Designing a helical minibinder against a DUF2764 protein

This site on a DUF2764 domain-containing protein from the PVC group poses a mixed chemical problem. Arginines and glutamates lie beside exposed nonpolar side chains, so a binder has to cover greasy surface without burying charges unpaired.

Target sequence: MSYYYLVASLPALVLGENPPVAPESFRFSCIGVLNESDLRDLDLILAGRADQGASEFAQSWFAADAQLRNAVARQRGTRLGVEARGYQKDHPGFSVSIEKAVTDAFAKGHPLERELTLDRTRWQLLDELTLKEPFGLPAVLAFAVKLQLATRWAQLKDEEGLKRVEDLVGKMEAQG

Starting binder, 71 residues in three helices: DFREIVKKYLEKAMKLILRLEEIDPEKADELSRMASYLEHALEKGENDPKVREAAEEYMKKFEELEKRLDQ

Predicted complex (target, then binder):
Amino acid sequence: MSYYYLVASLPALVLGENPPVAPESFRFSCIGVLNESDLRDLDLILAGRADQGASEFAQSWFAADAQLRNAVARQRGTRLGVEARGYQKDHPGFSVSIEKAVTDAFAKGHPLERELTLDRTRWQLLDELTLKEPFGLPAVLAFAVKLQLATRWAQLKDEEGLKRVEDLVGKMEAQG
Amino acid sequence: DFREIVKKYLEKAMKLILRLEEIDPEKADELSRMASYLEHALEKGENDPKVREAAEEYMKKFEELEKRLDQ
Repeated sequence: MSYYYLVASLPALVLGENPPVAPESFRFSCIGVLNESDLRDLDLILAGRADQGASEFAQSWFAADAQLRNAVARQRGTRLGVEARGYQKDHPGFSVSIEKAVTDAFAKGHPLERELTLDRTRWQLLDELTLKEPFGLPAVLAFAVKLQLATRWAQLKDEEGLKRVEDLVGKMEAQG
Repeated sequence: DFREIVKKYLEKAMKLILRLEEIDPEKADELSRMASYLEHALEKGENDPKVREAAEEYMKKFEELEKRLDQ
């Protein structure tokens, strides 16, 4: 099903900048436009339950994000000397590019760079999922996930705790 | 031993992140970011009193989150 009018109305999102629309306002725009099945998939994705979604997008996104999160757990397990097997979530398929992207993220010298690299990987995966139907459900659902990511980054930049850690890290690097 | 204490918290964080991914993915991502900062602090300033103080603040926030989830 094509959602041309809705997709054409969506603002551009930039990871690292304040999003121009609140998640609640975006969801409101989808009510009465998305059919019942597609709206349910949107709500499942927003709730972190893409695994229960019916669409190909929901299932593909679940698999990609689960693999990414599993790879993060494995990287942490290796660094801590802890077996990661008990911290892995089952998912279909396997992508070598996701594994490489997580390895590259953990090679960054600063934790903020690591987190940004992981979310840029998610952003790229979402773009790839829209290629088949650039004005269909994938574009709407990808926008929803991107909006969550951008909103979280806006909140992160405002948190006092992040400022303290960034200041402390800067002092440690200057001292030696 | 500070290094050993931080490692124990990070192991608990890995477990809590997995629980949270199905319940509150925003909190799971917050905890993952906290874990990344603790790892960095351990690598860059294990013996620096200011780094230890910042790390203890993060571990305290972790305990508060864990406590709310066990309600």

All structures and outcomes here were computed, not measured.

In the starting model, binder helix 1 lay against target Leu80, Val82 and Tyr87. Helix 2 ran past target Arg69, Arg76, Arg114 and Glu115, while helix 3 touched the target's C-terminal region.

With the first mutant, Lys15→Glu/His40→Tyr, the binder's predicted hold on the target tightened greatly. Position 15, on helix 1, stayed against target Tyr87. On helix 2, His40 had touched target Pro111 and Val169, whereas the tyrosine lay against His110 and Pro111. Binder Glu26 also gained a hydrogen bond to target Gln148. The larger ring may have suited that loop, and the added negative charge the basic site, but their contributions could not be separated. This became the current lead.

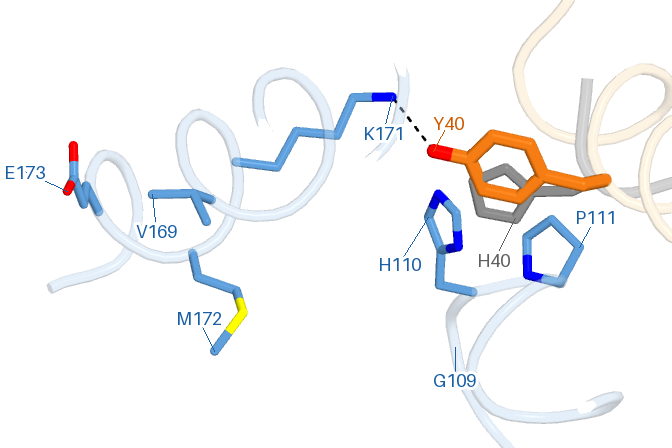
Binder His40→Tyr near target His110 and Pro111, with the old side chain gray, the new one orange and target residues blue. Each close-up shows one of several predicted models, with close polar atoms joined by dashes; the discussion ignores those that don't recur across predictions.

Pro25→Leu/Glu39→Tyr, both on helix 2, made a worse binder than the current lead in the prediction. Leu25 kept contact with target Gly48 and exchanged Ala47 for Arg69. Tyr39 rested on target Arg76, Arg79 and Leu80, but lacked the glutamate's salt bridges to Arg76 and Arg114. Presumably the added packing could not repay that loss.

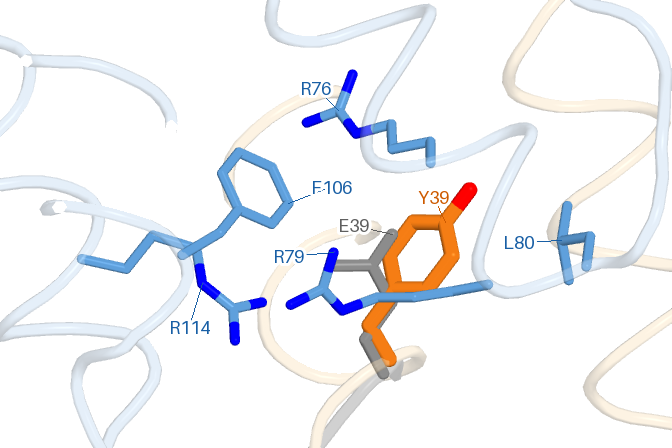
Binder Glu39→Tyr among target Arg76, Arg79, Leu80 and Arg114.

The takeaway for Lys27→Ile/Tyr58→Glu was that predicted binding held about steady, so the current lead stayed. Position 27, on helix 2, had no lasting target contact either way. On helix 3, replacing Tyr58 removed a hydrogen bond to target Glu160, and binder Glu26 also let go of target Gln148. Neither bond appeared essential.

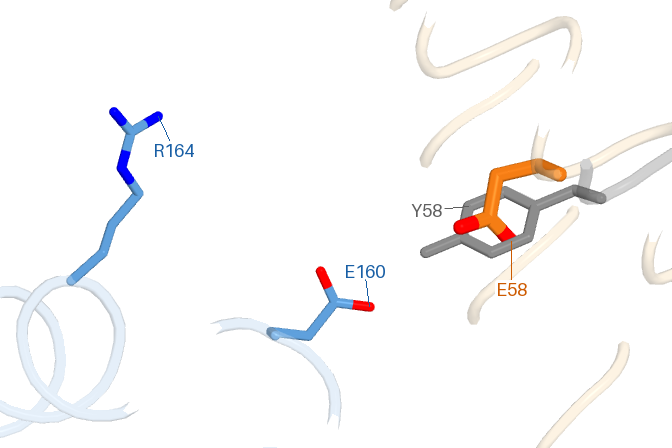
Binder Tyr58→Glu with target Glu160 and Arg164.

I'd call Glu26→Lys/Glu39→Arg a heavy loser for predicted binding. With two charges on helix 2 reversed, the binder docked differently. Position 26 left target Gln148 for a salt bridge with Glu160, while position 39 abandoned target Arg76 and Arg114 for the backbone of Thr78 and Arg79. Repulsion from that arginine pair plausibly helped displace it.

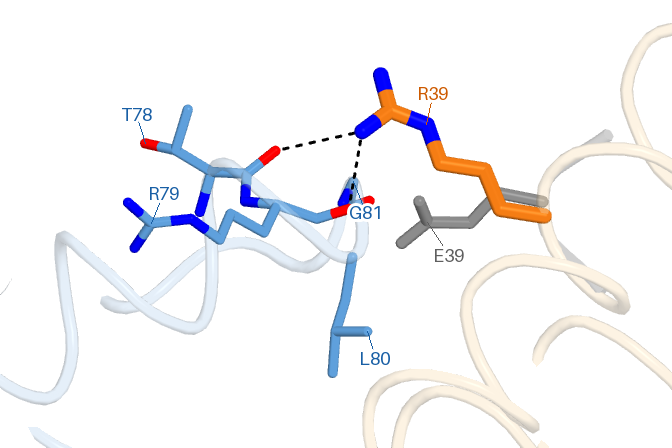
Binder Glu39→Arg near target Thr78, Arg79 and Leu80, with the old binder laid onto the new pose.

In the Glu21→Asp/Arg33→Met mutant, the modelled interaction was roughly preserved. The shorter Asp21, on helix 1, kept the salt bridge to target Lys89 but lost the one to Arg69. On helix 2, Arg33 had lain on target Glu115 and Leu156, close to the like charge of Arg152; methionine removed that repulsion and touched Leu112, Glu115 and Trp153. A gain may have cancelled a loss, and neither mutation was kept.

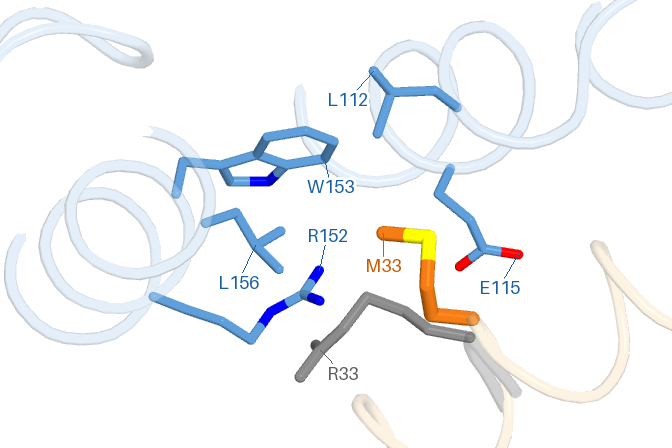
Binder Arg33→Met with target Leu112, Glu115, Arg152 and Trp153.

Carrying Glu11→Lys/Tyr58→Phe, the binder formed a far weaker predicted interaction than the current lead. Position 11, on helix 1, still touched target Val82, while Phe58 lacked the hydroxyl that had bonded to target Glu160. The binder shifted, and its Ser32 lost a backbone hydrogen bond to target Arg76. Since losing Tyr58 had been tolerated earlier, I suspect the charge reversal.

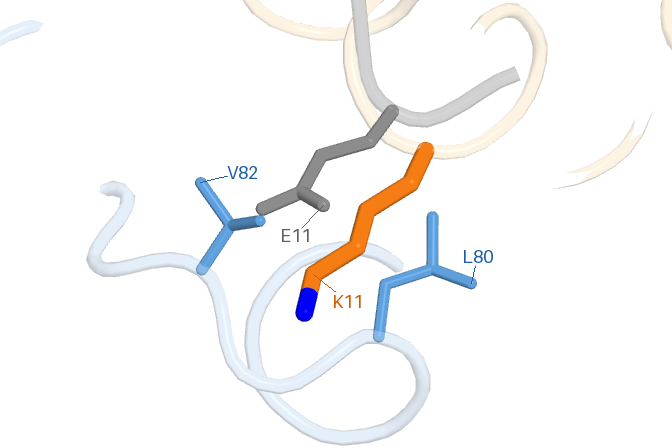
Binder Glu11→Lys near target Leu80 and Val82, with the old binder laid onto the new pose.

With Lys7→Val/Glu26→Lys, the computed hold loosened. Lys7, on helix 1, had rested on target Leu80, which the shorter valine only grazed. Lys26 scarcely reached target Gln148, the glutamate's former partner, and the binder shifted. Lost packing or a poorer charge match at position 26 could have been responsible.

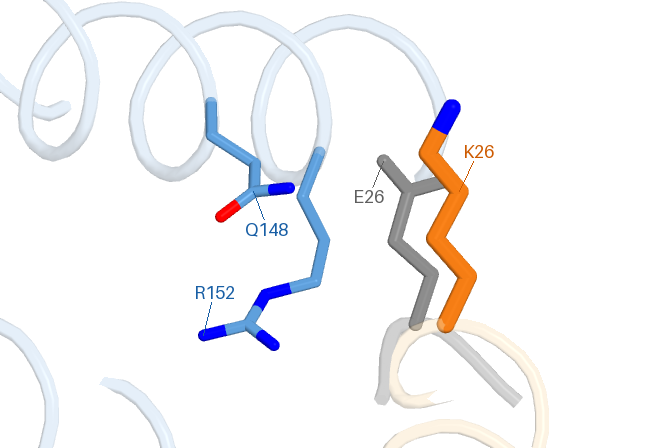
Binder Glu26→Lys beside target Gln148 and Arg152.

Glu26→Gln/Ser36→Glu, both on helix 2, gave what was predicted to be a much worse binder. Gln26 made no lasting contact. Ser36 had hydrogen-bonded to target Arg76, Arg114 and Glu115, and glutamate replaced this network with a salt bridge to Arg76. A small hydroxyl that both donates and accepts hydrogen bonds probably fitted these mixed charges better.

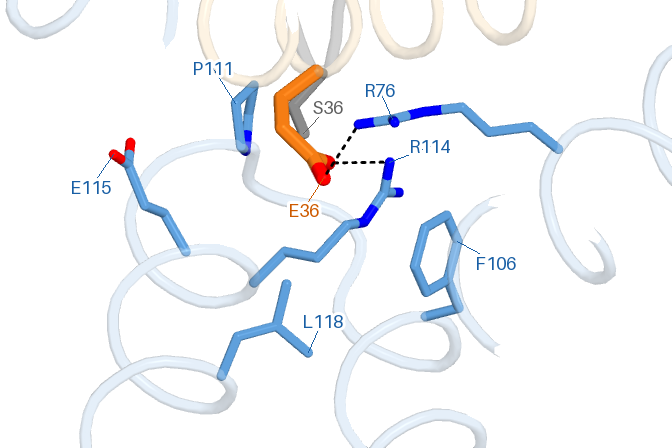
Binder Ser36→Glu among target Arg76, Arg114 and Glu115.

For Glu21→Lys/Lys50→Gly, the upshot was that predicted binding deteriorated. Lys21 found a salt bridge to target Asp65, but gave up those to Arg69 and Lys89 and put a positive charge beside Arg69. Position 50 had no stable target contact before or after, though glycine could have destabilized helix 3.

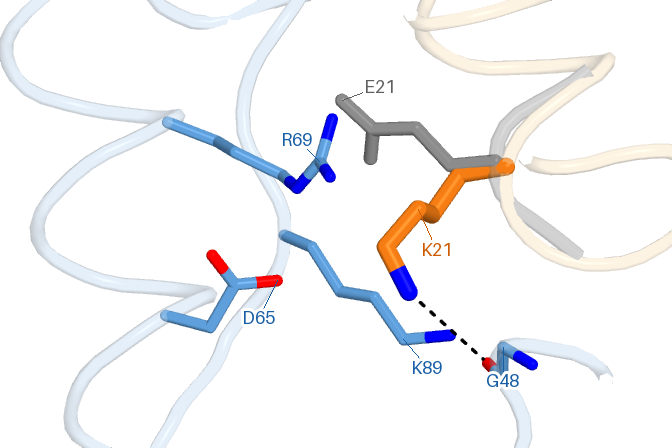
Binder Glu21→Lys with target Asp65, Arg69 and Lys89.

I'd count Glu15→Arg/Tyr40→Glu as a large loss in modelled binding. Arg15 still lay on target Tyr87, while Glu40 kept target Pro111 but lost His110. This fitted a preference for a ring against that loop, although adding positive charge at position 15 may also have hurt.

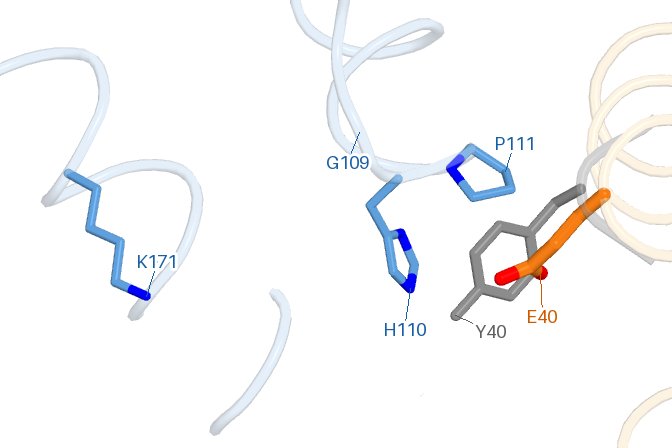
Binder Tyr40→Glu beside target His110 and Pro111.

In the Glu26→Asp/Ser32→Leu mutant, the predicted interaction was severely weakened. The binder could not be placed reliably, so there were no new contacts to read. Ser32, on helix 2, had held target Arg76 through hydrogen bonds, one involving backbone. Leucine lacks the hydroxyl and may have been too bulky.

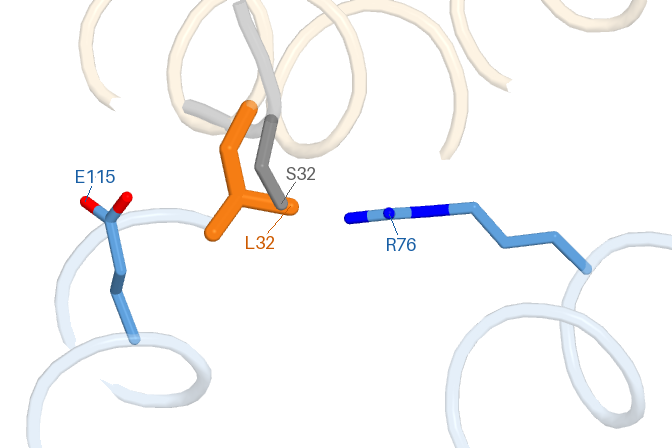
Binder Ser32→Leu with target Arg76 and Glu115.

Carrying Glu21→Lys/Ser32→Met, the binder was expected to interact far more weakly than the current lead, and had no dependable docking position. Lys21 had appeared in a milder loss earlier, which suggested that putting a long nonpolar side chain beside target Arg76 did further damage.

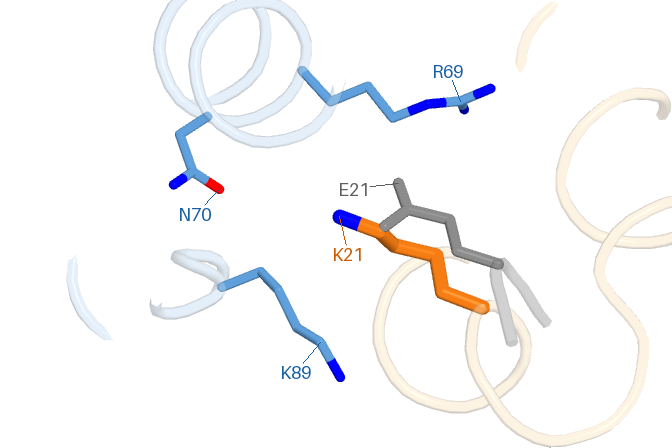
Binder Glu21→Lys near target Arg69, Asn70 and Lys89.

With Ser32→Asn/Ala35→Arg, the predicted hold loosened sharply, and the placement was again uncertain. Ala35, on helix 2, had only brushed target Arg76, which an arginine might crowd and repel. Asparagine, though polar, may also have been too large to replace serine.

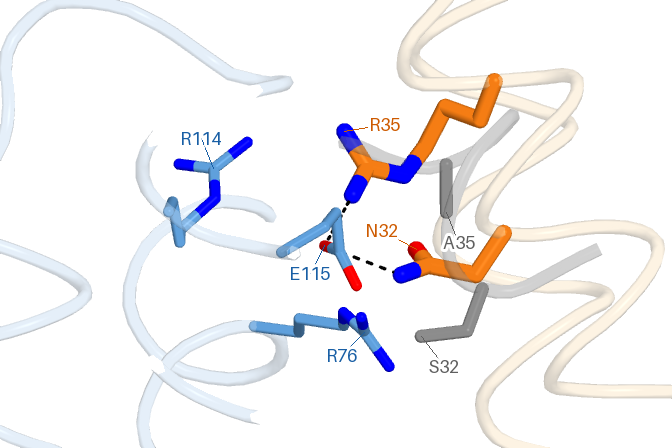
Binder Ser32→Asn/Ala35→Arg with target Arg76, Arg114 and Glu115.

Ser32→Lys/Tyr58→Ile came out as a far poorer binder in the calculation, with no trustworthy geometry. Isoleucine could not offer the tyrosine's hydrogen bond to target Glu160, but a long cation beside target Arg76 seemed the likelier problem. Every Ser32 replacement had fared badly, though always alongside another mutation.

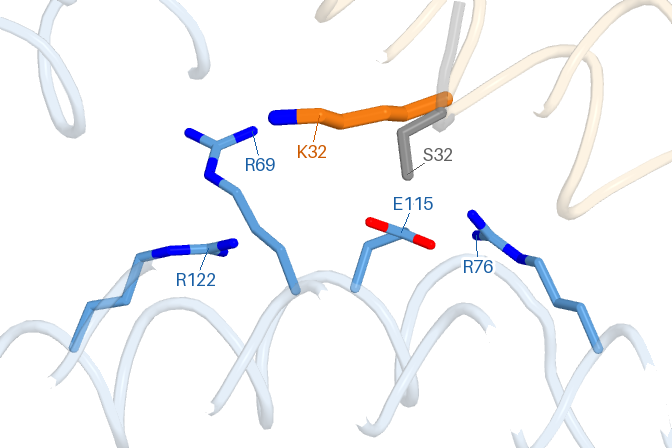
Binder Ser32→Lys among target Arg69, Arg76, Glu115 and Arg122.

The takeaway for Leu18→Glu/Glu30→Arg was that predicted binding deteriorated greatly. Leu18, on helix 1, had covered target Tyr87 and Lys89; glutamate kept only Tyr87. On helix 2, position 30 went from grazing target Arg152 to a salt bridge with Glu159. That new pair apparently could not offset the lost nonpolar cover, or the arginine brought costs of its own.

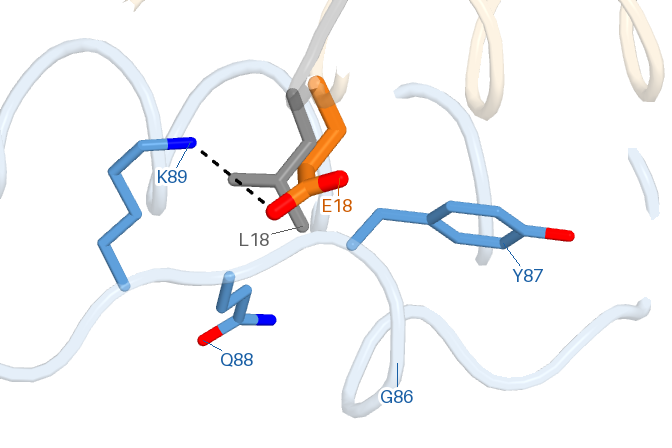
Binder Leu18→Glu beside target Tyr87 and Lys89.

I'd call Pro25→Leu/Arg33→Tyr a winner for predicted binding, and it became the current lead. Tyr33 kept the contacts with target Glu115 and Leu156, added Pro111 and Leu112, and hydrogen-bonded to Glu160, with no positive charge left to oppose Arg152. Leu25 again met target Gly48 and Arg69, and binder Glu22 gained a salt bridge to target Arg49. Leu25 had also appeared in a losing mutant, so the tyrosine seemed the likelier contributor, but neither was tested alone.

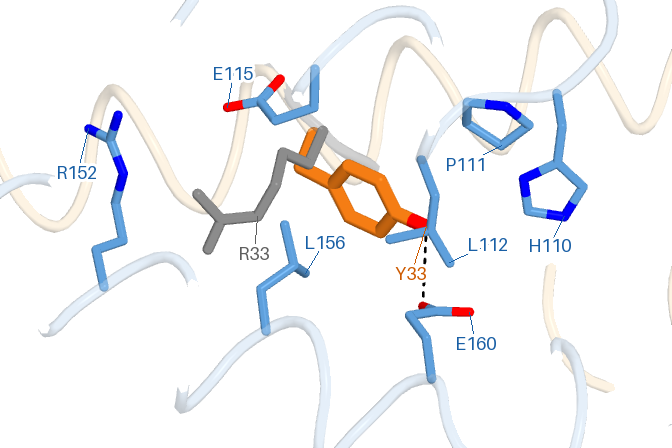
Binder Arg33→Tyr with target Pro111, Leu112, Glu115, Leu156 and Glu160.

The best design overall thus carried Lys15→Glu/Pro25→Leu/Arg33→Tyr/His40→Tyr and was predicted to bind far better than the start, with a confidently modelled interface.

Final sequence: DFREIVKKYLEKAMELILRLEEIDLEKADELSYMASYLEYALEKGENDPKVREAAEEYMKKFEELEKRLDQ

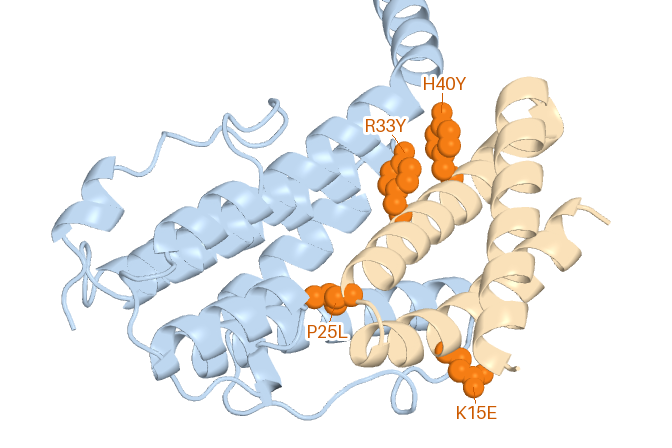
The final complex, with the target pale blue, the binder pale orange and side chains that differ from the start as orange spheres.

The predictions favored a binder whose helix 2 offered small hydroxyl groups, Ser32 and Ser36, and an acid, Glu39, to the target's Arg76 and Arg114 cluster. Beside this polar core, they favored tyrosines at binder positions 33 and 40, covering the surface around target Pro111. On helix 1, Leu10, Met14 and Leu18 supplied nonpolar packing from target Leu80 to Lys89, though only Leu18 was varied. Binder Glu21, Glu22 and Asp29 answered the basic patch of target Arg49, Arg69 and Lys89, while helix 3 seemed to matter less. As far as paired mutations could show, the things to avoid were larger side chains at binder positions 32 and 36, acids at 18 and 40, loss of the acid at 39, and added positive charge facing the target's arginines.